# Reshaping a minibinder against an RNA 2',3'-cyclic phosphodiesterase

The target is the Sphaerochaeta RNA 2',3'-cyclic phosphodiesterase: MRLFYALLFPEHTLRELISIQNAINPYLYKGNATRKENLHLTLAFLGEQDEKLLPLLSSILDALPGKEIEVTFNHLGVFPKKGGDIIYTGIAYHQRLFQVQKTLIALLQEYHVVFKDTRFKAHVTLFRRAQYEEIPSFTPCISRASSIALMQSHRVRGILTYSPIYSKILQ

The starting design is a 70-residue minibinder: MKKLTEDEMAELYYKAYKRVTDPALKEEAAALIMYYKDGDGLEPASDEELAELEAFLKKAGLPDLSVDDD

Here is the predicted structure of the unmutated complex.
């Protein structure tokens, strides 16, 4: 199973993210907007994992702090690629977010979960394959994550789908 | 002419990232790792994407790097 851990957002934050997408869209010659149901912040990408690990991975999620995580979307950035960029909104440094992510990585390593790239860049992807001359200025907004989820990345009838396997509501 | 999946593209850029010391090449590889990790994973890379990988590996001095390398 292709697995990752993610922060998921409440409805009002999803509406803010869609509003940001709508402000960018007139600047694009081309690009694919991330669907509302796919908007997320990846904490750790695990890649292909044996489904026998699901109880362990769910227990690791339960061991993470369950307090609300503030997320400030403070800029637009790009991952450049010939043929079209990824446009994302970046996250201001927040101690709790980065401590939760570090704790997650440490638990994965402690229990010998094999995954390759432990680097973390807090972001939410807004567009893929974007072509443009410029993108608009950005007004920072403060939000919160509503949950942490263990996600499966898979195709359902040919459509890329992110399905929560197990989740924890943040309070 | 073997096709690579998007996950294999990410893996090759990650192997290159570990090997290169030039900051510009490291930064380019890091962006491409993120690009391909954000995809389907099993979708085959296009011929253009494969050509871009080949050109990057040549520029990096790693023309023979493969998914089988550490």
């Amino acid at each position: 199973m292709r697995l990752f851990y993610a922060l998921l957002f409440p409805e009002h934050t999803l509406r803010e993210l869609i509003s940001i997408q709508n402000a960018i869209n007139p600047y694009l010659y081309k690009g694919n907007a991330t669907r509302k149901e796919n908007l997320h912040l990846t904490l750790a990408f695990l890649g292909e994992q044996d489904e026998k690990l699901l109880p362990l991975l769910s227990s690791i999620l339960d061991a993470l702090p369950g307090k609300e995580i503030e997320v400030t979307f403070n800029h637009l950035g790009v991952f450049p690629k010939k043929g079209g960029d990824i446009i994302y909104t970046g996250i201001a440094y927040h101690q709790r977010l980065f401590q939760v992510q570090k704790t997650l990585i440490a638990l994965l390593q402690e229990y010998h979960v094999v995954f390759k790239d432990t680097r973390f860049k807090a972001h939410v992807t807004l567009f893929r394959r974007a072509q443009y001359e410029e993108i608009p200025s950005f007004t920072p907004c403060i939000s919160r994550a509503s949950s942490i989820a263990l996600m499966q990345s898979h195709r359902v009838r040919g459509i890329l789908t992110y399905s929560p396997i197990y989740s924890k509501i943040l309070q | 002419m073997k096709k690579l999946t998007e996950d294999e593209m990410a893996e090759l850029y990650y192997k290159a990232y570990k090997r290169v010391t030039d900051p510009a090449l490291k930064e380019e590889a890091a962006a491409l790792i993120m690009y391909y990790k954000d995809g389907d994973g099993l979708e085959p890379a296009s011929d253009e994407e494969l050509a871009e990988l080949e050109a990057f590996l040549k520029k990096a001095g790693l023309p023979d790097l493969s998914v089988d390398d550490d």

The target site combines hydrophobic strand residues, Phe45, Phe79 and Ile86, with many basic ones, including Arg2, Lys81, Lys116, Arg119, Arg128 and Arg155. The binder meets it with three helices and a loop.

All structures and changes in binding here come from computation, not experiment. Each variant is compared with its parent, the best design up to that point.

## 1. Y14L and D38S

What happens when Y14L in helix 1 is paired with D38S in helix 2? The variant ranks lower. In the parent, binder Tyr14 lies against target Lys116 and Asp117 and hydrogen-bonds to the Lys116 backbone, while binder Asp38 touches target Ile86 and Thr125 and forms a salt bridge with Arg128. The variant cannot be placed reliably, and either mutation could be responsible.

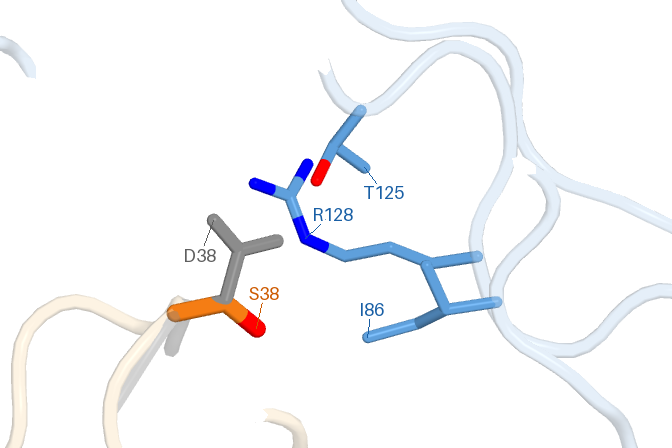
D38S laid onto the parent's pose, with the old side chain gray, the new one orange and target Ile86, Thr125 and Arg128 blue. Throughout, dashed lines are the polar contacts of just the one model drawn; the text counts only contacts that most of the models share.

## 2. D38Q

How does D38Q fare alone? It is predicted to bind worse. Glutamine is longer than aspartate and lacks the charge that pairs with target Arg128. The extra length may fit poorly beside target Ile86 and Thr125, but the variant's placement is too uncertain to confirm this.

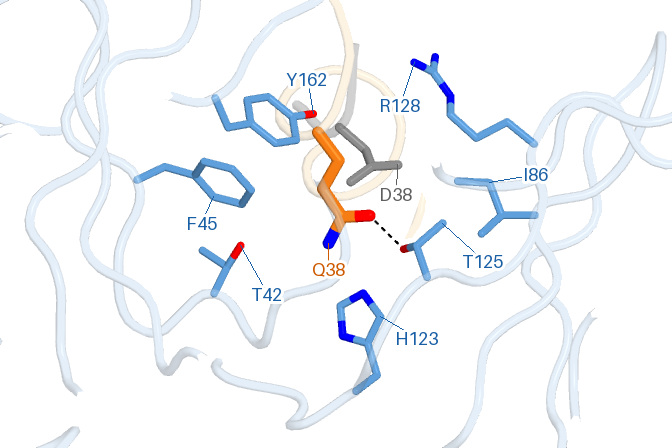
D38Q among target residues including Ile86, Thr125 and Arg128.

## 3. A30Y and L32N

What about A30Y and L32N, both in helix 2? Together they outperform the parent in silico and are carried forward. Binder Ala30 only grazes target Arg119, whereas tyrosine rests against Phe79, Thr118, Arg119 and Lys121 and hydrogen-bonds to the Lys121 backbone. Binder Asn32 replaces leucine's packing against target Lys81 with a hydrogen bond.

The ring plausibly fills unused space, though neither mutation is tested alone. The gain comes even as two salt bridges disappear: binder Lys37 with target Asp117, and binder Asp38 with target Arg128.

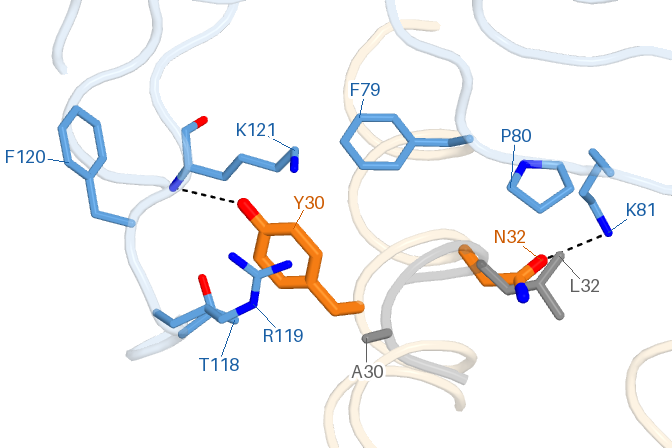
A30Y and L32N with target Phe79, Lys81, Thr118, Arg119 and Lys121.

## 4. E11I

Does E11I, which takes a charge off helix 1, change the ranking? It stays about the same, and the parent is kept. Binder Glu11 forms a salt bridge with target Lys116, which isoleucine scarcely reaches. Binder Glu6 also loses its bridge to target Arg128, so the unchanged ranking suggests that neither pairing contributes much.

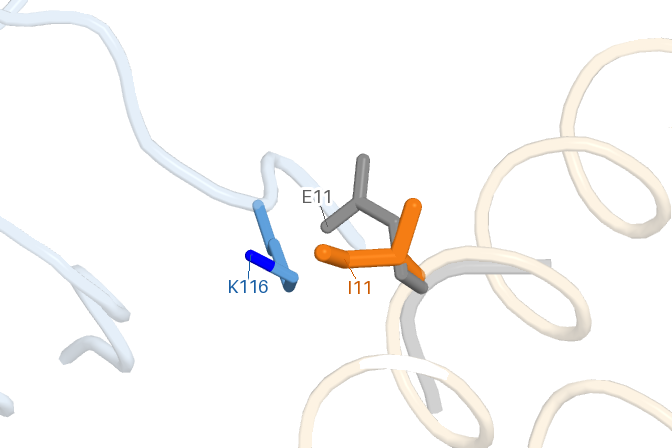
E11I beside target Lys116.

## 5. D38N

What does D38N do? It is computed to be roughly neutral and is not adopted. Binder Asn38 keeps the backbone hydrogen bond to target Tyr162 but gives up aspartate's packing and hydrogen bond with Thr125. Since asparagine is uncharged and nearly the same shape, size may matter more than charge here, at least in a parent already lacking this position's bridge to target Arg128.

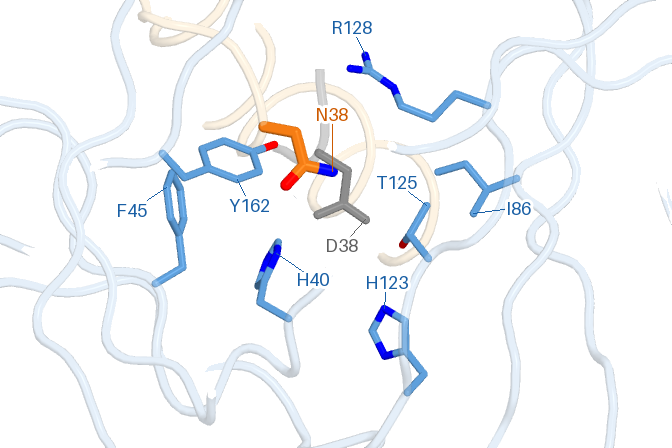
D38N with target Thr125, Arg128 and Tyr162 among its neighbors.

## 6. K37L

How does K37L, near the end of helix 2, compare? It ranks higher and becomes the parent. Both binder residues touch target Phe45 and hydrogen-bond through their backbone to Arg2, but leucine also reaches target Lys116. Removing a positive charge between two basic target residues probably helps, and the added packing may too.

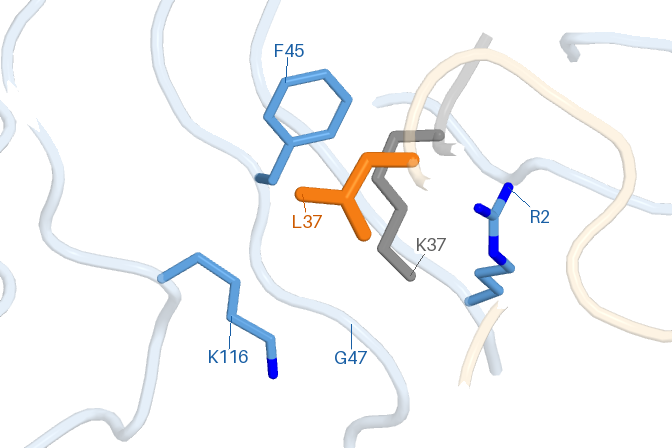
K37L near target Arg2, Phe45 and Lys116.

## 7. D7V

What follows from D7V in helix 1? The mutation is computed to be unfavorable. Valine still touches target Arg2 but cannot reproduce aspartate's salt bridge. Binder Leu37 also loses its backbone hydrogen bond to that arginine and its contact with target Lys116. The acid may therefore hold the arginine where other binder groups can reach it.

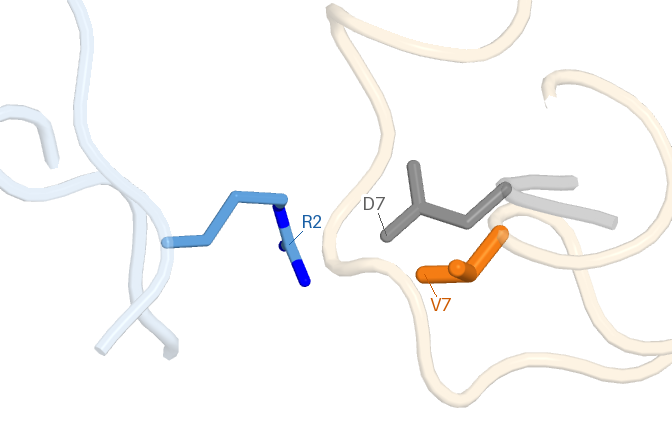
D7V next to target Arg2.

## 8. A10L

And A10L, one turn along the same helix? This variant is predicted to bind better and takes over as parent. Binder Ala10 makes no lasting contact, while leucine reaches target Phe45 and Lys116. An aromatic ring and a lysine's hydrocarbon stem both suit a nonpolar partner, which likely explains the gain. Nearby, binder Tyr36 gains a backbone hydrogen bond to target Arg2, while binder Met34 and Leu37 lose contact with target Phe45 and Lys116, respectively.

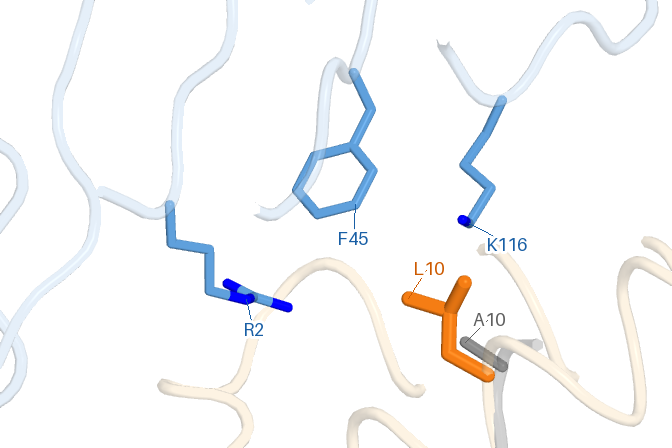
A10L with target Arg2, Phe45 and Lys116.

## 9. Y13F and Y14W

Where do two aromatic swaps in helix 1, Y13F and Y14W, leave the design? It ranks about level with the parent, which stays. Binder position 13 loses only a glancing contact with target Lys81. Binder Trp14 gives up target Thr118 but retains the Lys116 contact and the hydrogen bond to the Asp117 backbone. Tryptophan, another ring with a hydrogen-bond donor, seems able to do tyrosine's job.

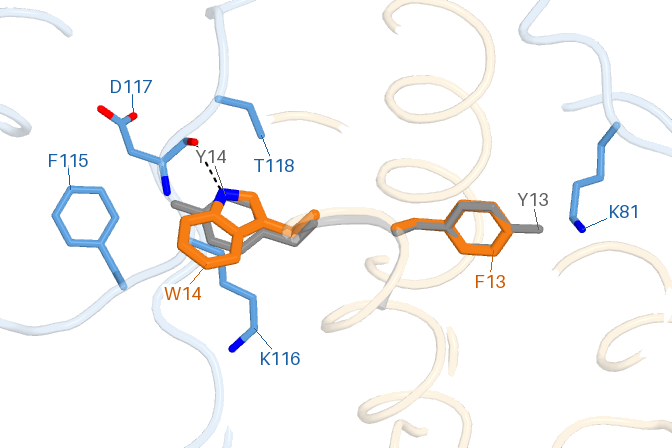
Y13F and Y14W with target Lys81, Lys116, Asp117 and Thr118.

## 10. L37A and E43R

What comes of L37A together with E43R in the loop? The pair is computed to be favorable, and both mutations are kept. Binder Ala37 preserves leucine's contact with target Phe45 and its backbone bond to Arg2. Binder Arg43 forfeits glutamate's salt bridge with target Arg155 and sits near target Arg129, a like charge.

Binder Gly39 gains a backbone hydrogen bond to target Ser153, which may help. The mutated residues' own contacts do not explain the result.

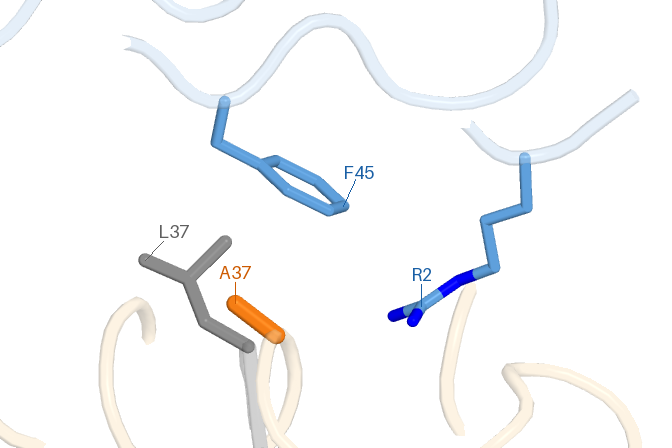
L37A beside target Arg2 and Phe45.

## 11. Y17S and R43Y

How do Y17S in helix 1 and R43Y perform together? They underperform in silico. Binder Tyr17 leans on target Thr118 and hydrogen-bonds to the Arg119 backbone, and serine does neither. Binder Tyr43 removes the like charge near target Arg129 but finds no steady partner. Binder Tyr14 and Tyr30 also lose contacts, so Tyr17 may brace its aromatic neighbors, though its effect is not isolated.

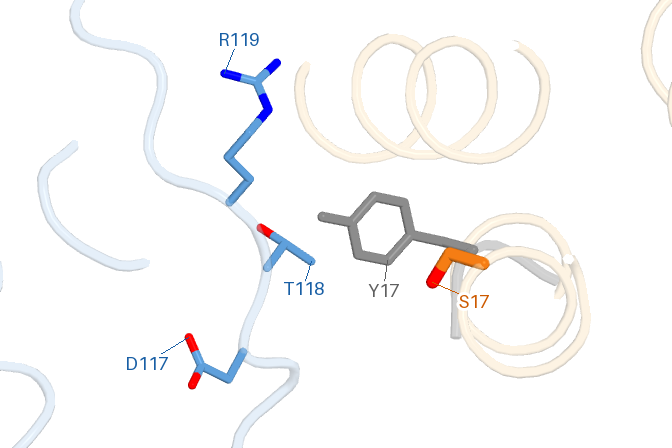
Y17S with target Asp117, Thr118 and Arg119.

## 12. Y30D

What is the effect of Y30D, an acid offered to a basic site? The variant is predicted to bind far worse. Tyrosine's broad contact with target Phe79, Thr118, Arg119 and Lys121 shrinks to a hydrogen bond with Thr118. Binder Glu27 and Glu49 also lose their salt bridges to target Arg119 and Arg129, respectively. This single mutation suggests that complementary charge cannot replace the ring's packing.

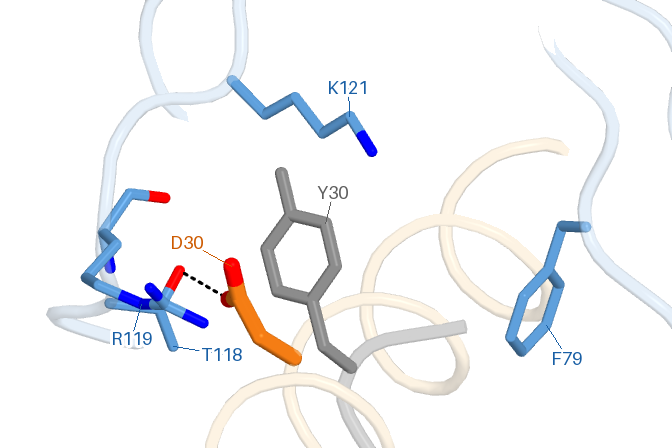
Y30D against target Phe79, Thr118, Arg119 and Lys121.

## 13. E11D

Does shortening an acid with E11D matter? Predicted binding is essentially unchanged, and the parent remains. Aspartate keeps the salt bridge to target Lys116 and also lies against it. With isoleucine tolerated as well, binder position 11 appears permissive.

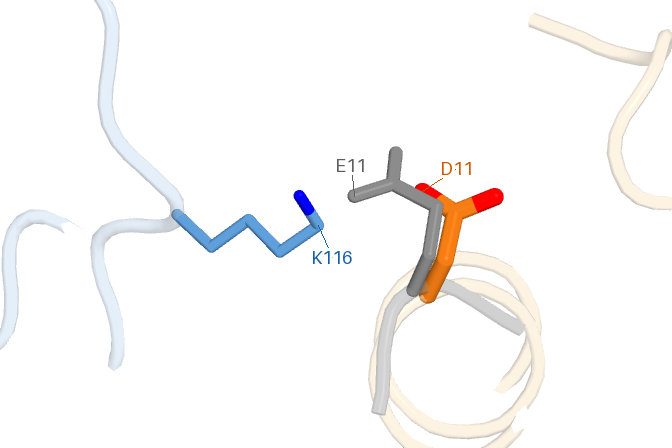
E11D beside target Lys116.

## 14. E27A and R43W

What if E27A in helix 2 accompanies R43W? The variant ranks far lower. Alanine removes the salt bridge between binder Glu27 and target Arg119. Binder Trp43 replaces the like charge near target Arg129 with packing against Arg155. The lost bridge may be costly because binder Tyr30 rests on the same arginine, but a bulky residue in the loop could also be to blame.

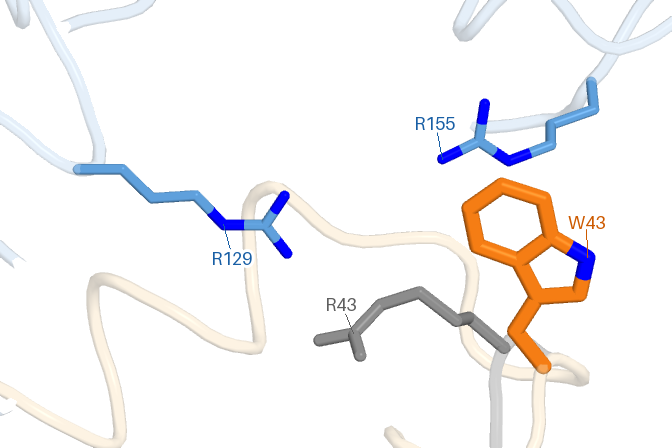
R43W with target Arg129 and Arg155.

## 15. L10V and D38K

How does the design respond to L10V with D38K? The combination is computed to be strongly unfavorable. Binder Val10 keeps target Lys116 but no longer reaches Phe45. Binder Lys38 leaves target Arg128 to lie against Phe4, Thr42, Phe45 and Tyr162, with new hydrogen bonds to target His40, Thr42 and Ser153.

Those contacts may not repay the cost of burying a long, positive side chain in a basic site. The shorter valine could add to the loss.

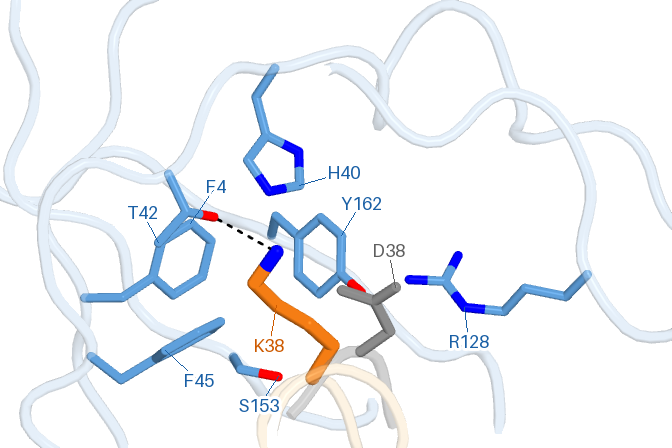
D38K among target Phe4, His40, Thr42, Phe45, Arg128 and Tyr162.

## 16. Y17R and D40H

What results from Y17R with the loop mutation D40H? The variant underperforms in silico by a wide margin. In the parent, binder Tyr17 engages target Thr118 and Arg119, and binder Asp40 forms a salt bridge with target Arg155. Adding a base and removing an acid plausibly suits this positive surface poorly, but no dependable arrangement emerges, and the two effects cannot be separated.

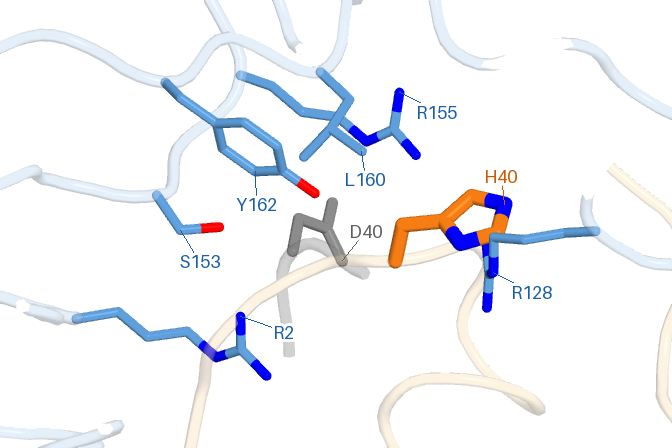
D40H laid onto the parent's pose near target Arg2, Ser153, Arg155 and Tyr162.

## What this target wants from a binder

The best design overall is variant 10: MKKLTEDEMLELYYKAYKRVTDPALKEEAYANIMYYADGDGLRPASDEELAELEAFLKKAGLPDLSVDDD

It carries A10L, A30Y, L32N, K37A and E43R, has a confidently modelled interface, and is predicted to bind far better than the start.

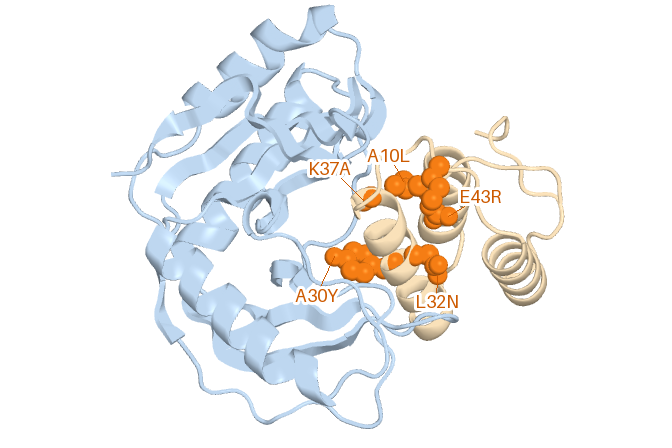
The final complex, with the target pale blue, the binder pale orange and side chains that differ from the start as orange spheres.

The predictions favor covering the target's hydrophobic patches, with leucine at binder position 10 against target Phe45 and tyrosine at 30 across target Phe79, Thr118, Arg119 and Lys121. Binder position 14 accepts tyrosine or tryptophan, and 17 probably prefers tyrosine, each hydrogen-bonding to the target's loop backbone.

They also favor an acid at binder position 7, facing target Arg2. Acids at 27 and 40, facing target Arg119 and Arg155, look useful too, though that evidence comes from paired mutations. On the binder, position 37 suits a nonpolar residue, 38 takes aspartate or asparagine, and 11 is tolerant. Binder Asn32 and Arg43 belong to the best design, but their individual value is unknown.

The predictions argue against shrinking the binder's contacting rings, removing its acid at 7, keeping lysine at 37 or lengthening the side chain at 38.